# Editing an antibody against DNA gyrase subunit A

An arginine projects from a helix of the target, offering a binder both a positive charge and a long stem to lean on. It belongs to a largely helical piece of DNA gyrase subunit A from Micrococcaceae, and the binder is an antibody Fv.

Target sequence: MTPEEELQNQRETLMILEVIIQAIDRHEEVFQAIENTESHVEALAALKELLGVGDMRARVVLDMQVRRFTVSERRNVEEQISLLKQEIGALD

Starting antibody: VH: QVQLQQSGAELVRAGSSVKMSCKASGYTYIFPAINWVKQRPGQGLEWIGYIDLYKGITSYNEKFKGKTTLTVDRSSSTAYMQLRSLTSEDAAVYFCARQPVYSPLVPIYLFDSWGQGTTLTVSS VL: DIQMTQTTSSLSASLGDRVTISCRASQDIYERVNWYQQKPDGTVKLLIYYTDSLQSGVPSRFSGSGSGTDYSLTISNLEHEDIATYFCQQFGGSPVTFGGGTKLEIK

The two are predicted to dock like this:
Amino acid sequence: MTPEEELQNQRETLMILEVIIQAIDRHEEVFQAIENTESHVEALAALKELLGVGDMRARVVLDMQVRRFTVSERRNVEEQISLLKQEIGALD
Amino acid sequence: QVQLQQSGAELVRAGSSVKMSCKASGYTYIFPAINWVKQRPGQGLEWIGYIDLYKGITSYNEKFKGKTTLTVDRSSSTAYMQLRSLTSEDAAVYFCARQPVYSPLVPIYLFDSWGQGTTLTVSS
Amino acid sequence: DIQMTQTTSSLSASLGDRVTISCRASQDIYERVNWYQQKPDGTVKLLIYYTDSLQSGVPSRFSGSGSGTDYSLTISNLEHEDIATYFCQQFGGSPVTFGGGTKLEIK
Repeated sequence: MTPEEELQNQRETLMILEVIIQAIDRHEEVFQAIENTESHVEALAALKELLGVGDMRARVVLDMQVRRFTVSERRNVEEQISLLKQEIGALD
Repeated sequence: QVQLQQSGAELVRAGSSVKMSCKASGYTYIFPAINWVKQRPGQGLEWIGYIDLYKGITSYNEKFKGKTTLTVDRSSSTAYMQLRSLTSEDAAVYFCARQPVYSPLVPIYLFDSWGQGTTLTVSS
Repeated sequence: DIQMTQTTSSLSASLGDRVTISCRASQDIYERVNWYQQKPDGTVKLLIYYTDSLQSGVPSRFSGSGSGTDYSLTISNLEHEDIATYFCQQFGGSPVTFGGGTKLEIK
């Protein structure tokens, strides 16, 4: 894998981690957006609109395991984001 | 170059154990998980399990519990897989693969980088 | 375990063709599907993740689609380098499972 390919992979990973945090921070809006939808397709459309994201990141949000939310897990994701941003900056 | 470098081919007698390695070259952040995959001719690909390189947390496919032990040496960015009580069923190519998004909240099992594979042959 | 079935084990096509490789899950997996290419030398690389997201460095002639239990990989403008075996992989349930593979050959 070339350094350019790894940089792009790291940017994609960052986008996934950031949408997880966005969804945690906006969890009430997320549940409100999807609670009356009648299908997986409608739920994805609602999340894309709410969060301003495409299909892949909306799927990530829809796949979150709500019962596993903890302050420690949020902190772990934030730590991953911080380290990844440093690495992206070093490769750039 | 970012790559996973696996140890060389192994020829091992049935009943014994083998330990193979997967070294992450060019890794610079500390939260990837390494997954292991078995490939036998005609059997396709079987997921064995993963190990977190940061904390050493493991998860195993039930089919491989008792057969396999996953460990990590974080200082060398090297993951290890030990197979015990070898039989002809264990003869295969074994891959390690990186899982770049590691989160218990969203279990995304995508493998964006694969090692070259380690061929295991078991002699009677 | 969720079974991933690739009913076509071998496929023959000509340069420049469009080919589609199918994969069926034993239950709905909500687009949690990745596609991998294994070259004849045994090397494996990720092509498509989450059904239709193209991996960095993969030519745009590769695309993915599907929903529910039915998923596919499409290769347009087939090239010599596309000679390989293609695997789908689900992450809709534990354990992770793979399809049996579809070997692509060029006539």

Every structure and binding change here comes from a computer prediction, not a measurement. Antibody residues carry H: (heavy) or L: (light) and are numbered sequentially along each chain; target residues have no prefix.

Initially that arginine, R59, forms salt bridges with L:E31 and L:D52. CDR-H3 covers a nonpolar patch around I16, I20 and V60, while CDR-H1 lies along the last helix, near E87. Each mutant is compared with the best design so far, called the template.

## H:F31→Y, H:P104→S and H:V106→W

With H:F31→Y in CDR-H1 and H:P104→S and H:V106→W in CDR-H3, the mutant is predicted to bind far better. The valine touched I20, V60 and M64; tryptophan instead lies against T13, I16 and L17, a mostly nonpolar surface suited to its broad ring. Serine exchanges proline's E73 contact for a backbone hydrogen bond to R68, and H:Y31 gives up phenylalanine's packing on E79 and Q80. No edit can be credited alone, and all three enter the template.

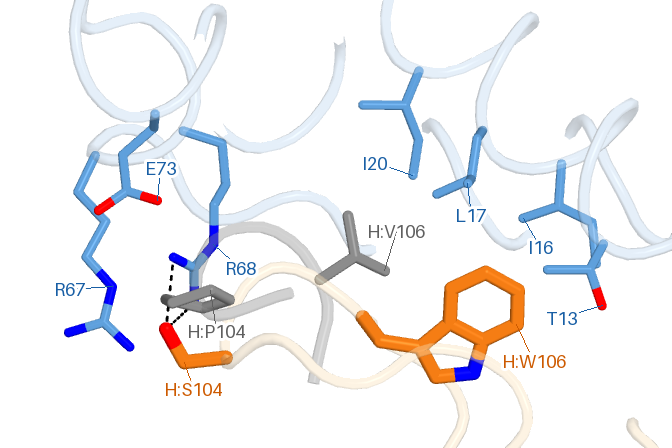
H:V106→W and H:P104→S near I16, L17 and R68, with old side chains gray, new ones orange and target residues blue. Each close-up shows one of several predicted models, with close polar atoms joined by dashes; a bond that most other predictions lack is treated as absent in the text.

## H:T28→N, H:Y102→H and L:S56→T

Combining H:T28→N, H:Y102→H and L:S56→T leaves the mutant far behind in the prediction. H:N28 loses the backbone hydrogen bond to E87, H:H102 leaves Q80, and L:T56 in CDR-L2 touches E5 instead of Q8. H:Y29 also releases Q86 and E87, suggesting a loosened CDR-H1.

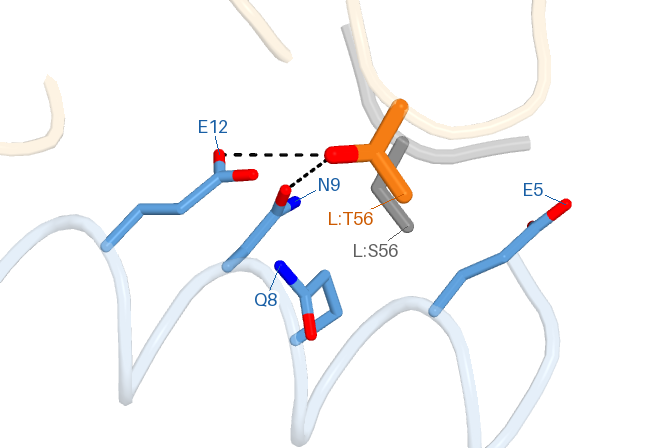
L:S56→T beside E5 and Q8.

## H:Y54→N, H:V101→F and L:S56→L

Together, H:Y54→N, H:V101→F and L:S56→L are predicted to be highly damaging. Position H:54 in CDR-H2 has no lasting contact either way. Phenylalanine covers T13 and I16 where valine grazed T13, and leucine adds E5 to Q8. This extra packing may not repay the loss of CDR-H1's backbone hydrogen bonds to E87.

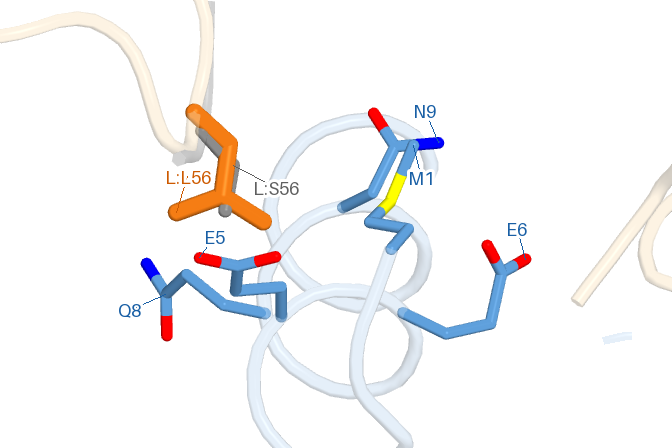
L:S56→L near E5, Q8 and N9.

## H:Y54→R and H:P100→I

The pair H:Y54→R and H:P100→I is predicted to be beneficial. Arginine forms a salt bridge with E79 where tyrosine had no steady partner. In CDR-H3, proline only brushed T13, whereas the larger isoleucine rests against Q10 and T13. Charge pairing, fuller packing or both could explain the gain, and both edits carry forward.

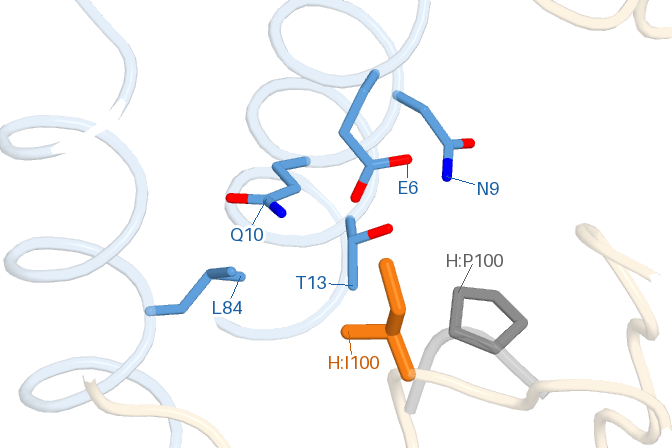
H:P100→I among N9, Q10 and T13.

## H:Y27→H and L:Y30→L

The mutant carrying H:Y27→H and L:Y30→L is predicted to bind much worse. Leucine in CDR-L1 preserves the contact with target H40, but the smaller ring of H:H27 loses tyrosine's packing on E87. H:I30 lets go of E87 too, so a disturbed CDR-H1 is a plausible cause.

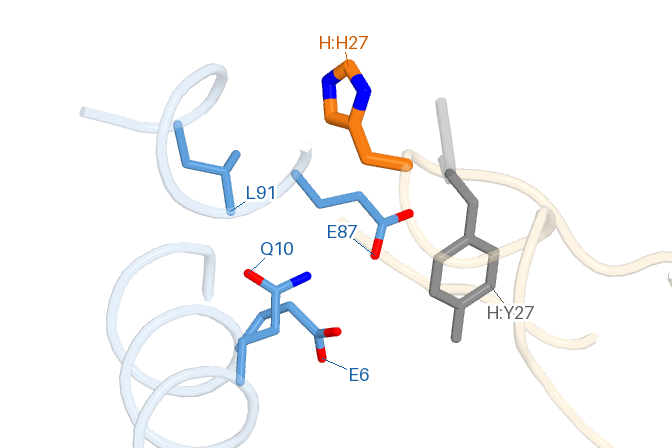
H:Y27→H near Q10 and E87.

## H:Y102→E, H:W106→Q and L:E31→Q

As a set, H:Y102→E, H:W106→Q and L:E31→Q are predicted to be strongly deleterious. The antibody cannot be placed reliably, so its new contacts are unknown. The edits remove the tyrosine on Q80, the tryptophan on I16 and L17, and a charge paired with R59. Polar glutamine is probably a poor substitute on that nonpolar patch.

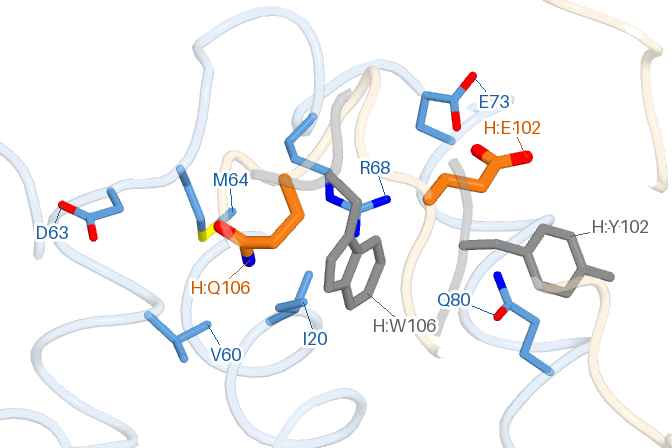
H:W106→Q and H:Y102→E, with I20, V60 and Q80 drawn.

## H:Y102→G and L:R32→K

With H:Y102→G and L:R32→K, the mutant comes out ahead in the prediction. Glycine gives up the Q80 contact, so the ring is dispensable here, and flexibility may help CDR-H3 settle. In CDR-L1, lysine restores a salt bridge to D63 that arginine made at the start but no longer makes in the template. Although L:E31 loses its salt bridge to R59, both edits are kept.

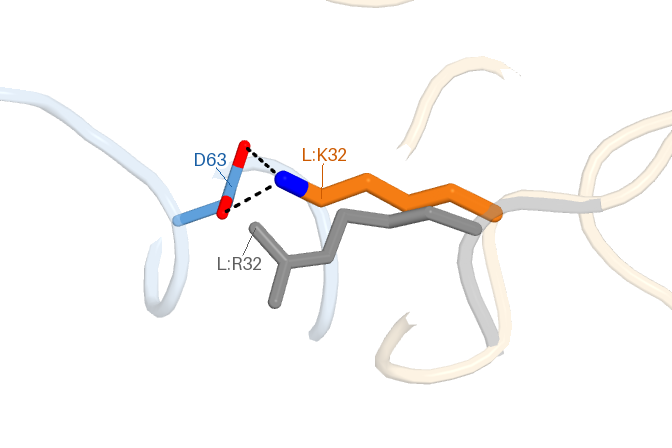
L:R32→K beside D63.

## H:V101→W and H:I108→V

The CDR-H3 edits H:V101→W and H:I108→V give far worse predicted binding. Tryptophan lies on T13, I16 and M56 rather than valine's partner Q80, while the shortened H:V108 no longer reaches V60. As in the H:F101 mutant, CDR-H1 loses backbone bonds to E87, hinting that bulk here displaces the neighboring loop.

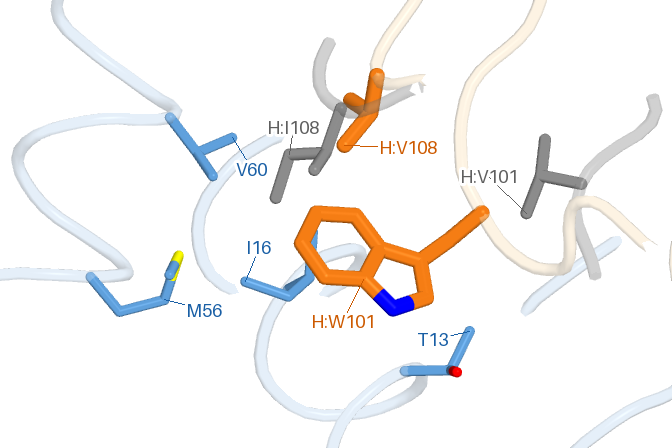
H:V101→W and H:I108→V near I16, M56 and V60, with the old binder laid onto the new pose.

## H:Y29→I and L:D52→W

Pairing H:Y29→I with L:D52→W is predicted to be very damaging. Isoleucine merely skims E87, where tyrosine packed on Q86 and E87 and made a backbone hydrogen bond. In CDR-L2, tryptophan removes a like-charge approach to D55 but replaces the R59 salt bridge with packing. The cost could arise in either loop.

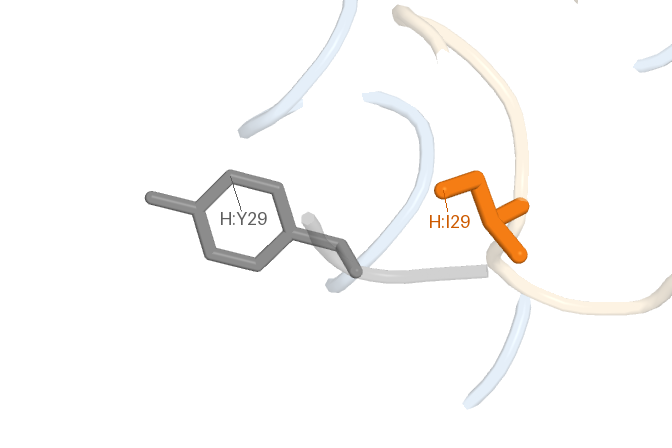
H:Y29→I, with the old binder laid onto the new pose.

## H:Y29→Q, L:S53→L and L:S56→W

The mutant with H:Y29→Q, L:S53→L and L:S56→W falls far behind in the prediction. Glutamine retains tyrosine's contacts with Q86 and E87, leucine firms up a faint M56 contact, and tryptophan adds E5 to Q8. L:E31 slips off R59, but the contacts do not readily explain so large a drop.

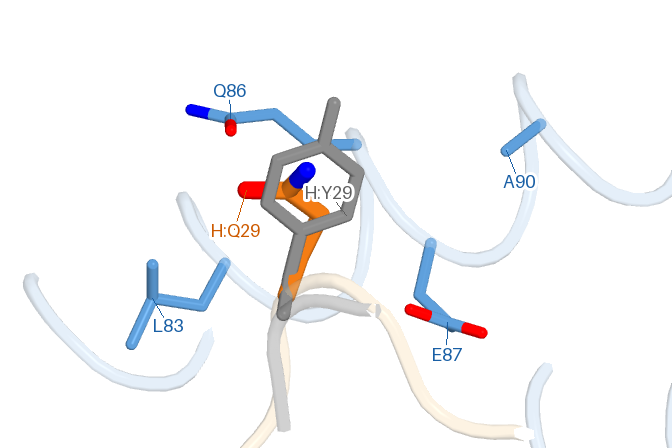
H:Y29→Q alongside Q86 and E87.

## L:Y49→F and L:Y50→Q

After L:Y49→F in the framework and L:Y50→Q in CDR-L2, the antibody is predicted to bind worse. Phenylalanine touches E12 and M56 but lacks the hydroxyl that bonded to E12. Glutamine stays on M56 and R59 and adds a hydrogen bond to the M56 backbone, yet loses V60. The new bond apparently cannot offset these losses.

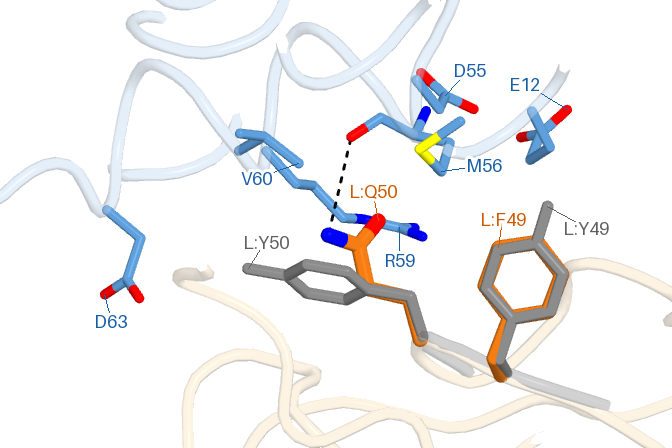
L:Y49→F and L:Y50→Q near E12, M56, R59 and V60.

## H:I30→T and L:E31→G

The combination of H:I30→T and L:E31→G is predicted to be deleterious. Threonine keeps isoleucine's contacts with L83, L84 and E87 and adds a hydrogen bond to E87, though it offers the leucines less nonpolar surface. Glycine abandons glutamate's hydrogen bond to target H40 and its packing on R59, perhaps the greater cost.

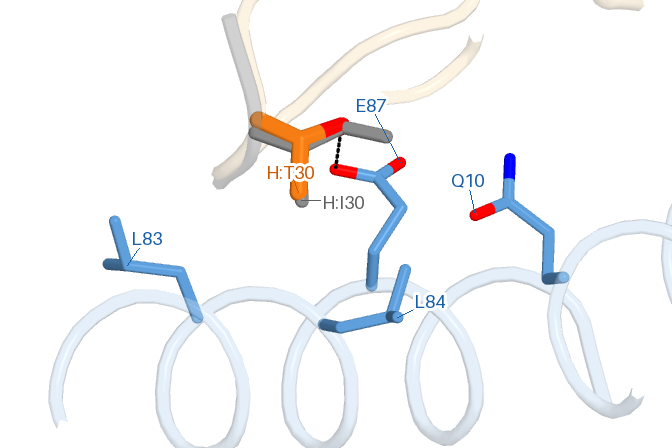
H:I30→T beside L83, L84 and E87.

## H:I30→Y, H:L105→K and H:I108→M

With H:I30→Y, H:L105→K and H:I108→M, predicted binding is much worse. Tyrosine keeps isoleucine's partners, but methionine only grazes I16 and V60, where H:I108 sat against V60. Leucine packed on R68 and N76, with a backbone bond to R68; lysine hardly reaches R67 and R68, whose positive charges may repel it.

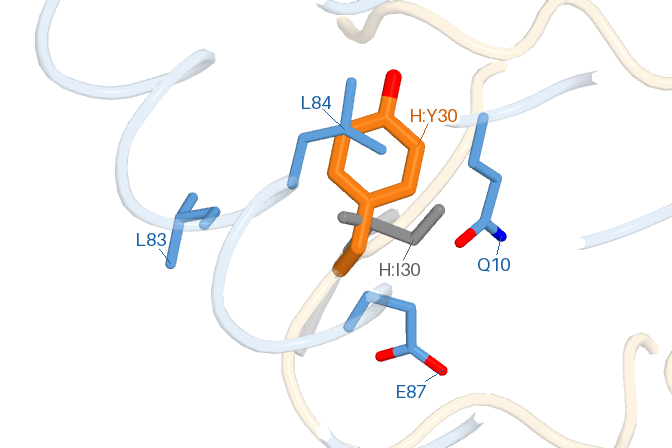
H:I30→Y near L83, L84 and E87.

## H:D112→N, L:K32→Y and L:Y50→L

Introducing H:D112→N, L:K32→Y and L:Y50→L puts the mutant far behind in the prediction. Asparagine settles against M1, which aspartate only brushed. Tyrosine reaches target H40 and R59 but reduces the D63 salt bridge to a hydrogen bond, and leucine loses V60 and the backbone bond to R59. The whole pose shifts, making blame hard to assign.

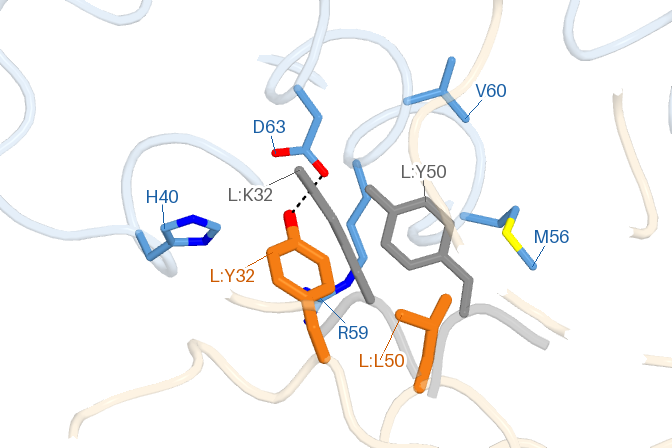
L:Y50→L and L:K32→Y around R59, V60 and D63.

## H:R98→S, H:S113→G and L:S53→G

The edits H:R98→S, H:S113→G and L:S53→G are predicted to be severely damaging. No trustworthy pose emerges. The replaced serines scarcely met M1 and M56, whereas H:R98 at the base of CDR-H3 formed a salt bridge with E6. Losing that pair is a likely cause, though the glycines could also loosen their loops.

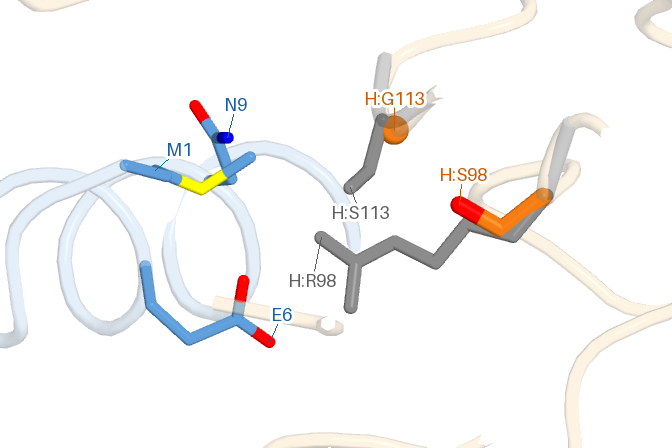
H:R98→S and H:S113→G near M1, E6 and N9, with the mutant laid onto the template's pose.

## H:L105→M, L:Y50→W and L:S56→R

A mutant bearing H:L105→M, L:Y50→W and L:S56→R is predicted to bind far worse. Methionine keeps the backbone bond to R68 while its packing moves toward E73 and V77. Tryptophan adds a D63 contact, and arginine gains a salt bridge to E12. However, H:Y29 and H:I30 each lose an interaction with E87, suggesting that the new side chains fit at CDR-H1's expense.

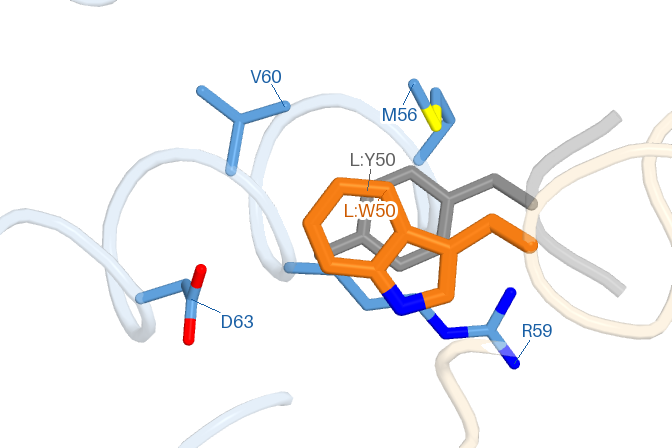
L:Y50→W beside M56, R59, V60 and D63.

## What this target wants from a binder

The best design carries H:F31→Y, H:Y54→R, H:P100→I, H:Y102→G, H:P104→S, H:V106→W and L:R32→K. It has a confidently modelled interface and is predicted to bind far better than the start, although the H:R54 salt bridge is not among its final contacts.

Final sequence: VH: QVQLQQSGAELVRAGSSVKMSCKASGYTYIYPAINWVKQRPGQGLEWIGYIDLRKGITSYNEKFKGKTTLTVDRSSSTAYMQLRSLTSEDAAVYFCARQIVGSSLWPIYLFDSWGQGTTLTVSS VL: DIQMTQTTSSLSASLGDRVTISCRASQDIYEKVNWYQQKPDGTVKLLIYYTDSLQSGVPSRFSGSGSGTDYSLTISNLEHEDIATYFCQQFGGSPVTFGGGTKLEIK

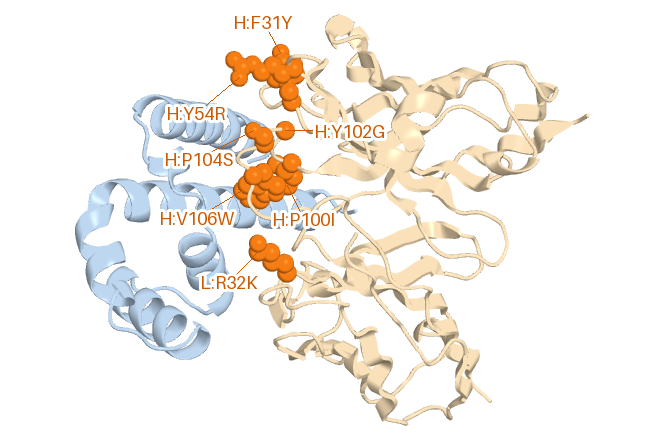
The final complex, with the target pale blue, the binder pale orange and changed side chains as orange spheres.

The predictions favor a nonpolar CDR-H3, with tryptophan at H:106 on I16 and L17 and aliphatic side chains at H:100, H:105 and H:108. Around it, they favor complementary charges: H:R98 with E6, L:K32 with D63 and L:D52 with R59. Tyrosines at L:49 and L:50 combine packing on M56 with hydrogen bonding, and L:E31 bonds to target H40. In CDR-H1, H:Y27 through H:I30 hold E87 through packing and backbone bonds.

Because the edits came in groups, the cautions are inferences. The predictions disfavor large rings at H:101, lysine at H:105, bigger side chains at L:56 and removal of the charge pairs. Above all, they disfavor extra contacts that come at the price of CDR-H1's hold on E87.